Redesigning a nanobody against a Lactococcus DUF771 protein

The nanobody covers a surface made mostly of loops, with helix residues at its edge, on a DUF771 domain-containing protein from Lactococcus. The patch mixes aromatic, aliphatic and charged side chains with exposed backbone. None of these binders has been made or tested, and all structures and binding effects are predictions.

Target: MVQNINVNLAIPIPDDMIVIKKTEFEELKQNEIKGQWVGMPDFVKHTGRSDVWLKAHVLNNINLRDRLDIENGGWVFYPRKGDKWLFKLSGLKDFVENEFSNYVGGSK

Starting nanobody: QVQLQESGGGLVQAGGSLRLSCAASGITGLIDLLAWYRQTPGKQRERIAIITSNGYTQYVDSVKGRFTISRDDAKNTMYLQMNSLIPEDTAVYYCNLYEDGGSGYRQFWGRGTQVTVSS

Predicted complex (target, then binder):
């Protein structure tokens, strides 16, 4: 016969910490970076790849370009003559965290 | 729900100035990217200026130094200050707004305002 012991504990929260819902934390995190735009140097920084590599393997990749374009709901503002590259930071971070490894081209 | 209303267009002599306004209503999210486009009859709509929520601006060469885009987030309004106007600036000017509403990234357009520059 399995016996259960029910325990009622009060765990104090340290002065330098708070308890919030995970969903509230994710919302605060998203609101912090919402509306931020960054340039190519930040894309290079987040990926560790050169601007030339990023253009060839990600930004101008025929399988990605349409989806990445801000005009189609993406996060890349594709520059016209004289423009600089602009990236919506929230989309850039999501791509680097969840998709980028797929495009490093057999890094293994 | 989001509605854009342009104003400030009209007829102006070459060398003159106009200030266009684009007022947004029905905004429930962040106004993330704002842009001005223009279109002449028989040609494709051309993006001429952008401003991001964190203040980056870009301009096409044909207006650089003469046009200034700005935004007033307290009023949900974007402006285009147009100086040293030339007849080639004659076009319908459209405002374009990208809203980040948390549930999606949505694009909106105004109906346009006519700018005519007489020689």
């Amino acid at each position: 016969m399995v016996q259960n012991i029910n325990v009622n504990l009060a765990i104090p929260i340290p002065d330098d910490m708070i308890v919030i819902k995970k969903t509230e934390f994710e919302e605060l995190k998203q609101n912090e970076i919402k509306g931020q735009w960054v340039g190519m140097p930040d894309f290079v920084k987040h990926t560790g790849r050169s601007d030339v590599w990023l253009k060839a393997h990600v930004l101008n990749n025929i399988n990605l370009r349409d989806r990445l374009d801000i005009e189609n709901g993406g996060w890349v503002f594709y520059p016209r003559k004289g423009d600089k590259w602009l990236f919506k930071l929230s989309g850039l971070k999501d791509f680097v965290e969840n998709e980028f490894s797929n495009y490093v081209g057999g890094s293994k | 729900q989001v509605q854009l209303q342009e104003s400030g267009g009209g007829l102006v002599q070459a060398g003159g100035s106009l200030r266009l306004s684009c007022a947004a209503s029905g905004i429930t999210g962040l106004i993330d990217l704002l842009a001005w486009y223009r279109q002449t009859p028989g040609k494709q709509r051309e993006r001429i200026a952008i401003i991001t929520s964190n203040g980056y601006t870009q301009y096409v060469d044909s207006v650089k130094g003469r046009f200034t885009i700005s935004r007033d987030d307290a009023k949900n309004t974007m402006y285009l200050q147009m100086n040293s106007l030339i007849p080639e600036d004659t076009a319908v000017y459209y405002c374009n707004l990208y809203e980040d509403g948390g549930s999606g990234y949505r694009q909106f357009w105004g109906r346009g305002t006519q700018v005519t520059v007489s020689s």

Numbering runs sequentially along each chain, not by an antibody scheme. Substitutions are always in the binder, and the residues they contact are the target's. Each variant is built on and compared with the incumbent, the best design so far.

1. Problem: Binder Tyr98 and Tyr105 both rest on target Ile70, and Tyr105 also on Lys88. What do Y98F and Y105N do? Solution: The pair is expected to enhance affinity and is carried forward. Phe98 adds contact with Glu71, and Asn105 hydrogen-bonds to Lys88. A polar partner may suit that lysine better than a ring, though neither substitution is tested alone.

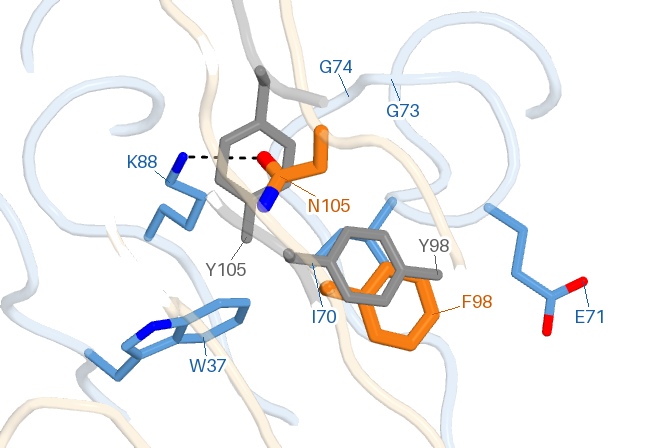
Y98F and Y105N near target Ile70, Glu71 and Lys88, with old side chains gray, new ones orange and target residues blue. Here and below, any dashes link polar atoms that lie close in one sampled model; only those that persist from model to model count as bonds in the text.

2. Problem: Binder Tyr56 lies against target Leu86, while Gln58 touches Asp83 and bonds to the Lys84 backbone. How do Y56L and Q58T fare? Solution: The variant ranks about level, so the incumbent stays. Leu56 trades Leu86 for Trp37 and Val38, and Thr58 keeps the backbone bond but leaves Asp83. Gains and losses may cancel.

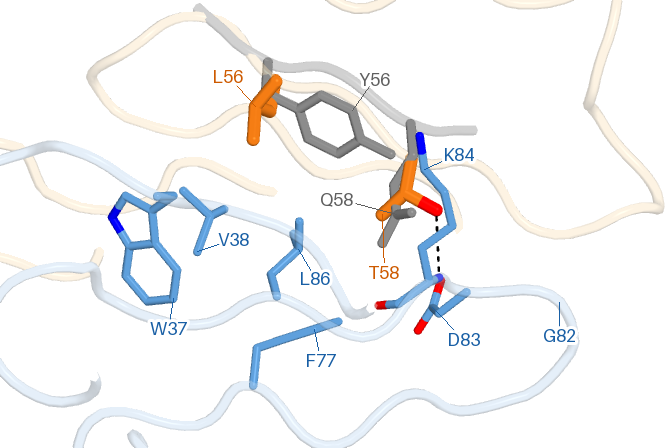
Y56L and Q58T near target Trp37, Val38, Lys84 and Leu86.

3. Problem: What if Y56I alone replaces the binder tyrosine on target Leu86? Solution: This is computed to be favorable and becomes the incumbent. Ile56 reaches Trp37 while retaining Leu86, which Leu56 does not manage. Its branched shape probably fits between these hydrophobic neighbors.

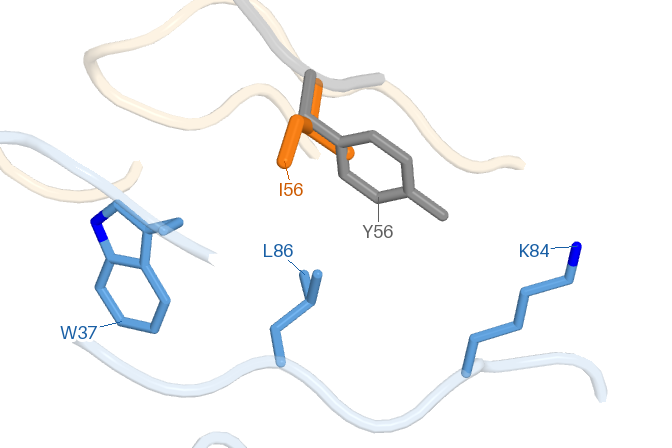
Y56I with target Trp37, Lys84 and Leu86.

4. Problem: Binder Asn54 nestles against target Gln36 and Trp37, hydrogen-bonding to the former and to the latter's backbone. What follows from N54L? Solution: The variant ranks far lower, and no reliable binding arrangement emerges. Leucine is similar in size, but its side chain cannot hydrogen-bond, which likely matters beside exposed backbone.

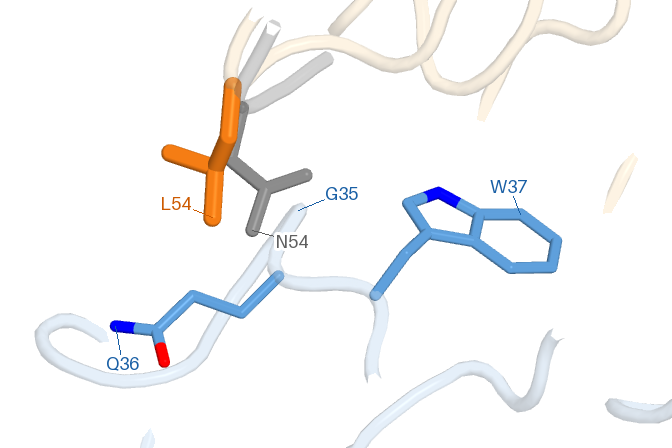
N54L beside target Gly35, Gln36 and Trp37.

5. Problem: Binder Thr52 touches target Trp37, and Gln58 meets Asp83 and Lys84, bonding to the latter's backbone. What about T52M with Q58M? Solution: They are expected to reduce affinity sharply. Both methionines reach Phe77 and Leu86, but the Lys84 bond goes, as do binder Asp32's grip on Trp37 and Leu33's on Phe77. The longer chains may crowd out established contacts.

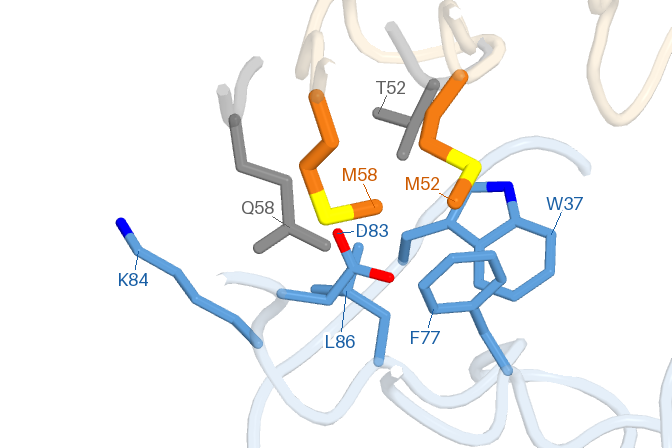
T52M and Q58M among target Trp37, Phe77, Lys84 and Leu86.

6. Problem: Binder Ile50 sits on target Phe77, and Tyr59 grazes Gly82. How do I50K and Y59P compare? Solution: The result is far inferior by the score, and the model cannot place the binder with confidence. Lysine may bury a charge at a hydrophobic contact, or proline may distort the binder's strand.

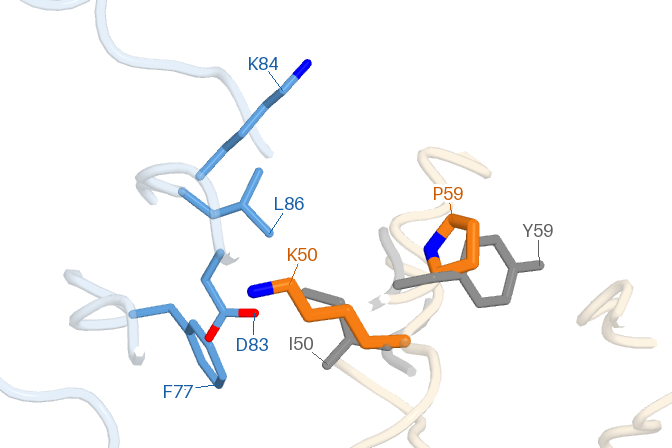
I50K and Y59P near target Phe77, Asp83, Lys84 and Leu86.

7. Problem: Binder Asp32 and Asp100 form salt bridges with target Lys88, and Asp32 also bonds to Trp37. Ser53 bonds to the Gly35 backbone, while Asn105 meets Ile70 and Lys88. What comes of D32R, S53D, D100S and N105V? Solution: The set is computed to be strongly unfavorable, with no dependable pose. Removing Lys88's acidic partners and putting arginine nearby is a plausible cause, though the substitutions cannot be separated.

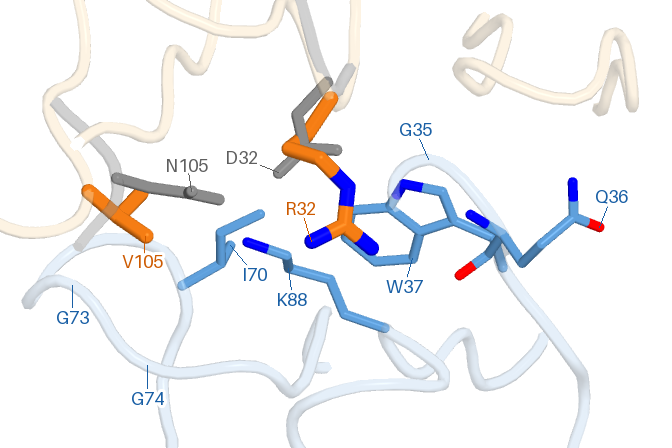
D32R and N105V, laid onto the incumbent's pose, near target Trp37, Ile70 and Lys88.

8. Problem: Binder Leu33 leans on target Phe77. What is the effect of L33P? Solution: Predicted affinity falls steeply. Pro33 meets Trp37 and Ile70 instead, and neighboring Asp32 loses its backbone bond to Trp37 and its Lys88 salt bridge. Proline probably reshapes this end of CDR1, and new bonds elsewhere do not compensate.

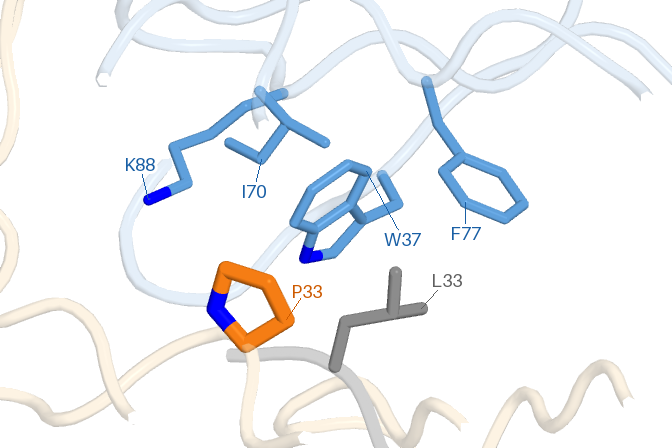
L33P among target Trp37, Ile70, Phe77 and Lys88.

9. Problem: Binder Leu30 contacts target Lys34, while Asn105 touches Ile70 and bonds to Lys88. Where do L30I and N105S lead? Solution: The variant ranks higher and takes over as incumbent. Ile30 adds Gly35, and Ser105 pairs backbone to backbone with Gly73 and Gly74. The backbones of binder Gly102 and Gly104 now bond to Lys88, and Gly102's to Ser90 too. Serine may let CDR3 settle closer, outweighing some lost CDR1 contacts, but Ile30 could share the credit.

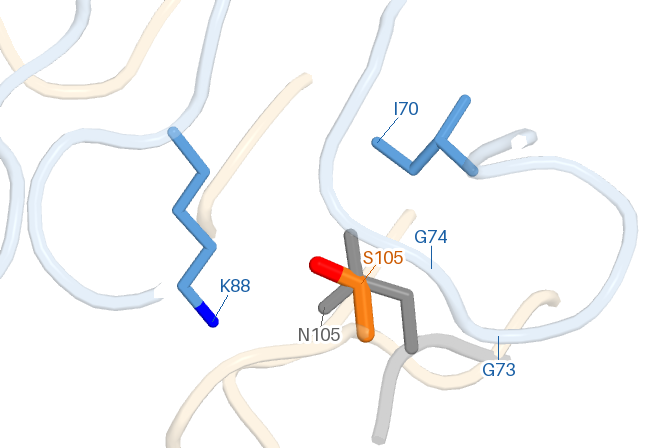
N105S beside target Ile70, Gly73, Gly74 and Lys88.

10. Problem: Binder Ser103 rests against target Asp94. Does S103P matter? Solution: The computed effect is about neutral, and it is not kept. Pro103 only brushes its surroundings, and binder Gly102 loses its bond to Ser90. A stiffer loop might offset that loss.

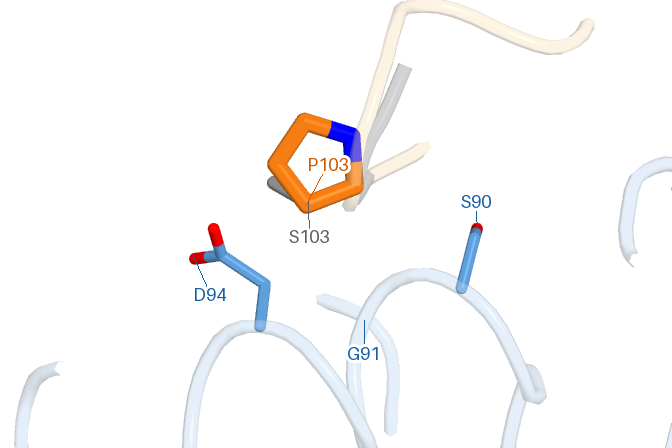
S103P near target Ser90, Gly91 and Asp94.

11. Problem: Binder Leu33 now lies on target Trp37, and the Gly104 backbone bonds to Lys88. What happens with L33I and G104P? Solution: This pair is inferior by the score. Ile33 adds Ile70 and Phe77, but binder Asp32, Gly102 and Pro104 all lose backbone bonds. Extra hydrophobic contact apparently cannot replace them.

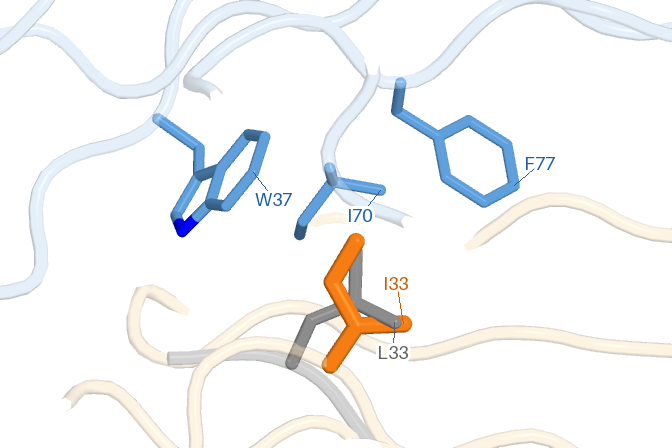
L33I among target Trp37, Ile70 and Phe77.

12. Problem: Binder Asn54 bonds to the backbone of target Gly35 and Trp37, and Gly101 skims Lys88. How do N54D and G101L perform? Solution: They are expected to reduce affinity greatly. Asp54 keeps the Trp37 bond but not the Gly35 one, Leu101 finds no stable partner, and binder Gly102 releases Lys88 and Ser90. Either the new charge or a displaced CDR3 could be responsible.

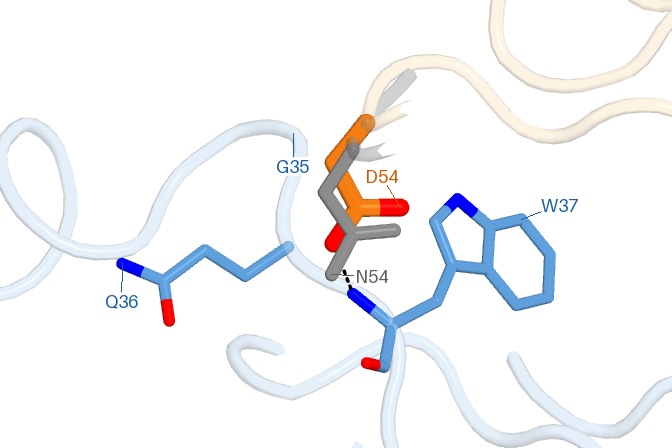
N54D beside target Gly35, Gln36 and Trp37.

13. Problem: Binder Ile30 covers target Lys34 and Gly35, Leu33 touches Trp37, Gly101 grazes Lys88, and Gly104 bonds to it. What do I30M, L33Y, G101Q and G104F bring? Solution: The combination ranks much lower. Tyr33 gains Ile70 and Phe77, but Met30 leaves Gly35, Gln101 and Phe104 contribute little contact, and the backbone bonds to Lys88 and Ser90 vanish. Added bulk may push CDR3 away.

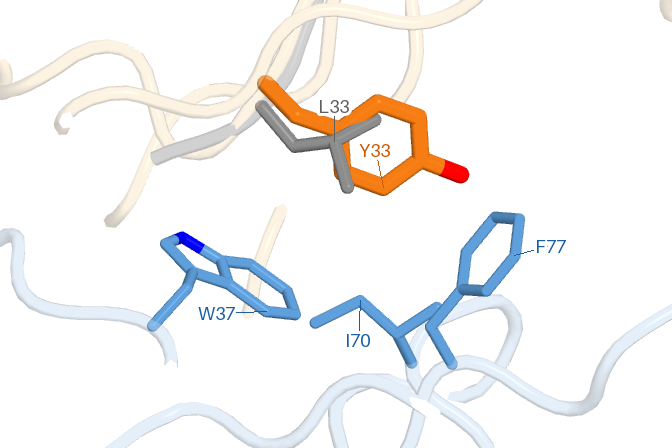
L33Y among target Trp37, Ile70 and Phe77.

14. Problem: Binder Gly29 has no lasting contact, Gly101 skims target Lys88, Gly102 bonds to Lys88 and Ser90, and Ser103 touches Asp94. What results from G29N, G101V, G102Y and S103P? Solution: The set is superior by the score, and all of it is carried forward. Tyr102 lies on Gln30, Ser90 and Asp94 and hydrogen-bonds to Asp94. Pro103 stays on Asp94, while Asn29 and Val101 make only glancing contact. The tyrosine's reach onto helical surface is the likeliest explanation, although it is not isolated.

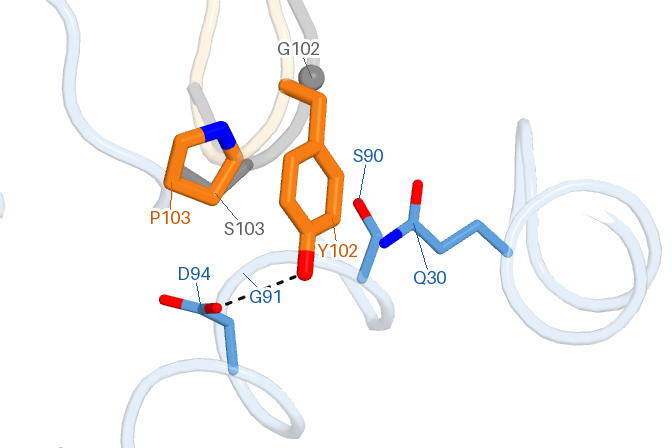
G102Y and S103P near target Gln30, Ser90, Gly91 and Asp94.

15. Problem: Binder Asn54 contacts target Gln36 and bonds to the Trp37 backbone, while Phe98 spans Ile70 and Glu71. How do N54S and F98I fare? Solution: The change is computed to be very unfavorable. Ser54 hardly reaches the target, and Ile98 keeps only Ile70. Both may be too short for their sites.

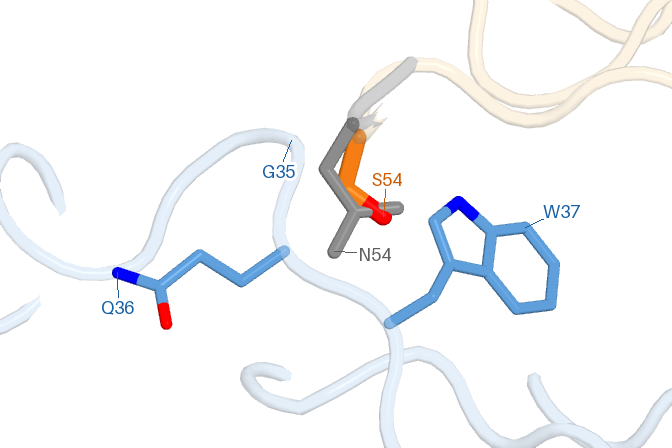
N54S beside target Gly35, Gln36 and Trp37.

16. Problem: Binder Asn54 bonds to target Trp37, and Asp100 pairs with Lys88. What if N54L accompanies D100F? Solution: A large drop in affinity is predicted. Leu54 merely touches Trp37, Phe100 meets Lys34 and Ser90, and binder Asp32 and Leu33 slip off Trp37. Nonpolar contact seems a poor exchange for a hydrogen bond and a salt bridge, though N54L is already costly alone.

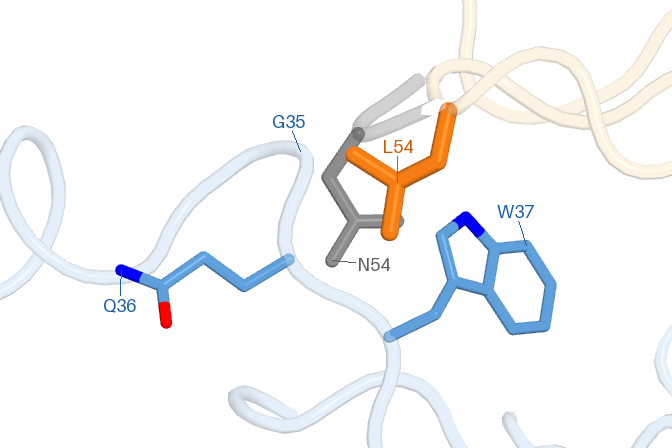
N54L near target Gly35, Gln36 and Trp37.

17. Problem: What does N54Y do to the binder asparagine's site on target Gln36 and Trp37? Solution: It ranks far below the incumbent. Tyr54 lies over Gly35 and Gln36 without the backbone bond, and binder Ser53 and Ile56 also lose Trp37. The ring probably cannot fit where the small amide does.

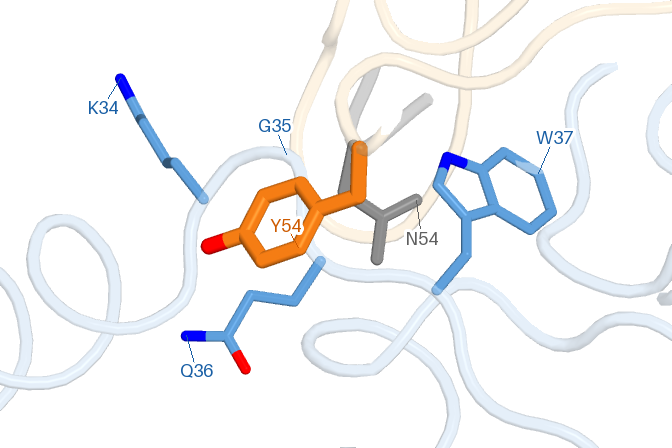
N54Y near target Lys34, Gly35, Gln36 and Trp37.

18. Problem: Binder Leu33, Thr52 and Asn54 surround target Trp37, with Leu33 also on Phe77, while Ser105 bonds to Gly73 and Gly74. What about L33V, T52L, N54M and S105Q? Solution: Together they are markedly inferior by the score. Val33 swaps Phe77 for Ile70, Leu52 stays on Trp37, and Met54 and Gln105 give up their backbone bonds. Binder Arg47 also loses its salt bridge to Asp83. The damage is probably cumulative.

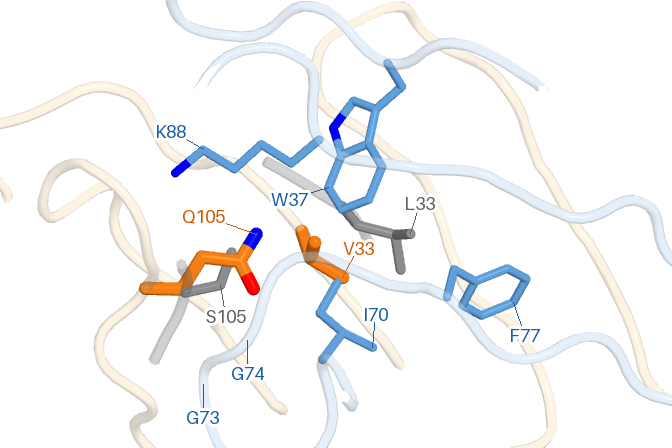
L33V and S105Q near target Trp37, Ile70, Gly73, Gly74 and Phe77.

19. Problem: Binder Ile30 touches target Lys34 and Gly35, and Phe98 touches Ile70 and Glu71. How do I30Y and F98W compare? Solution: They are expected to reduce affinity substantially. Trp98 bonds to the Ile70 backbone but leaves Glu71, as does binder Gln107, and Tyr30 retains only Lys34. The larger rings may fit poorly, though these modest contact changes do not fully explain the drop.

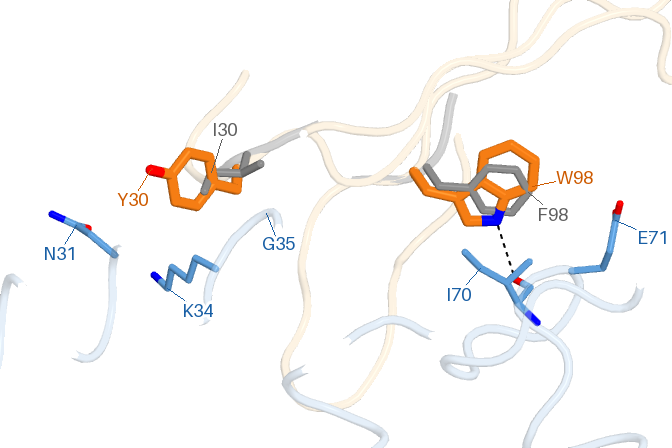
I30Y and F98W near target Lys34, Gly35, Ile70 and Glu71.

The best design is variant 14, which ranks far higher than the start and has a confidently predicted interface. It carries G29N, L30I, Y56I, Y98F, G101V, G102Y, S103P and Y105S.

Final nanobody: QVQLQESGGGLVQAGGSLRLSCAASGITNIIDLLAWYRQTPGKQRERIAIITSNGITQYVDSVKGRFTISRDDAKNTMYLQMNSLIPEDTAVYYCNLFEDVYPGSRQFWGRGTQVTVSS

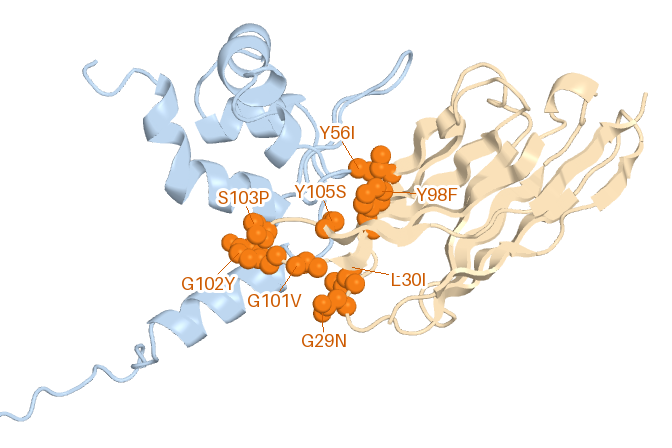
The final complex, with the target pale blue, the binder pale orange and side chains that differ from the start as orange spheres.

The predictions favor a binder that surrounds target Trp37 with modest side chains: Leu33, Thr52, Ile56 (which also reaches Leu86) and Asn54, whose small, neutral amide suits the exposed backbone. Target Phe77 takes hydrophobic contact from binder Ile50 and Leu33, and target Lys88 pairs with the acidic Asp32 and Asp100. Around the edges, binder Ile30 covers Lys34 and Gly35, Arg47 pairs with Glu71 and Asp83, and Gln58 bonds to Lys84. In CDR3, the models prefer Phe98 on target Ile70, small residues at 104 and 105 for backbone bonding, and Tyr102 against Asp94, although these preferences come from combined substitutions.

The predictions disfavor replacing binder Asn54, putting proline at 33, stripping the acids from around target Lys88, and adding bulk or hydrophobic contact at the expense of backbone hydrogen bonds.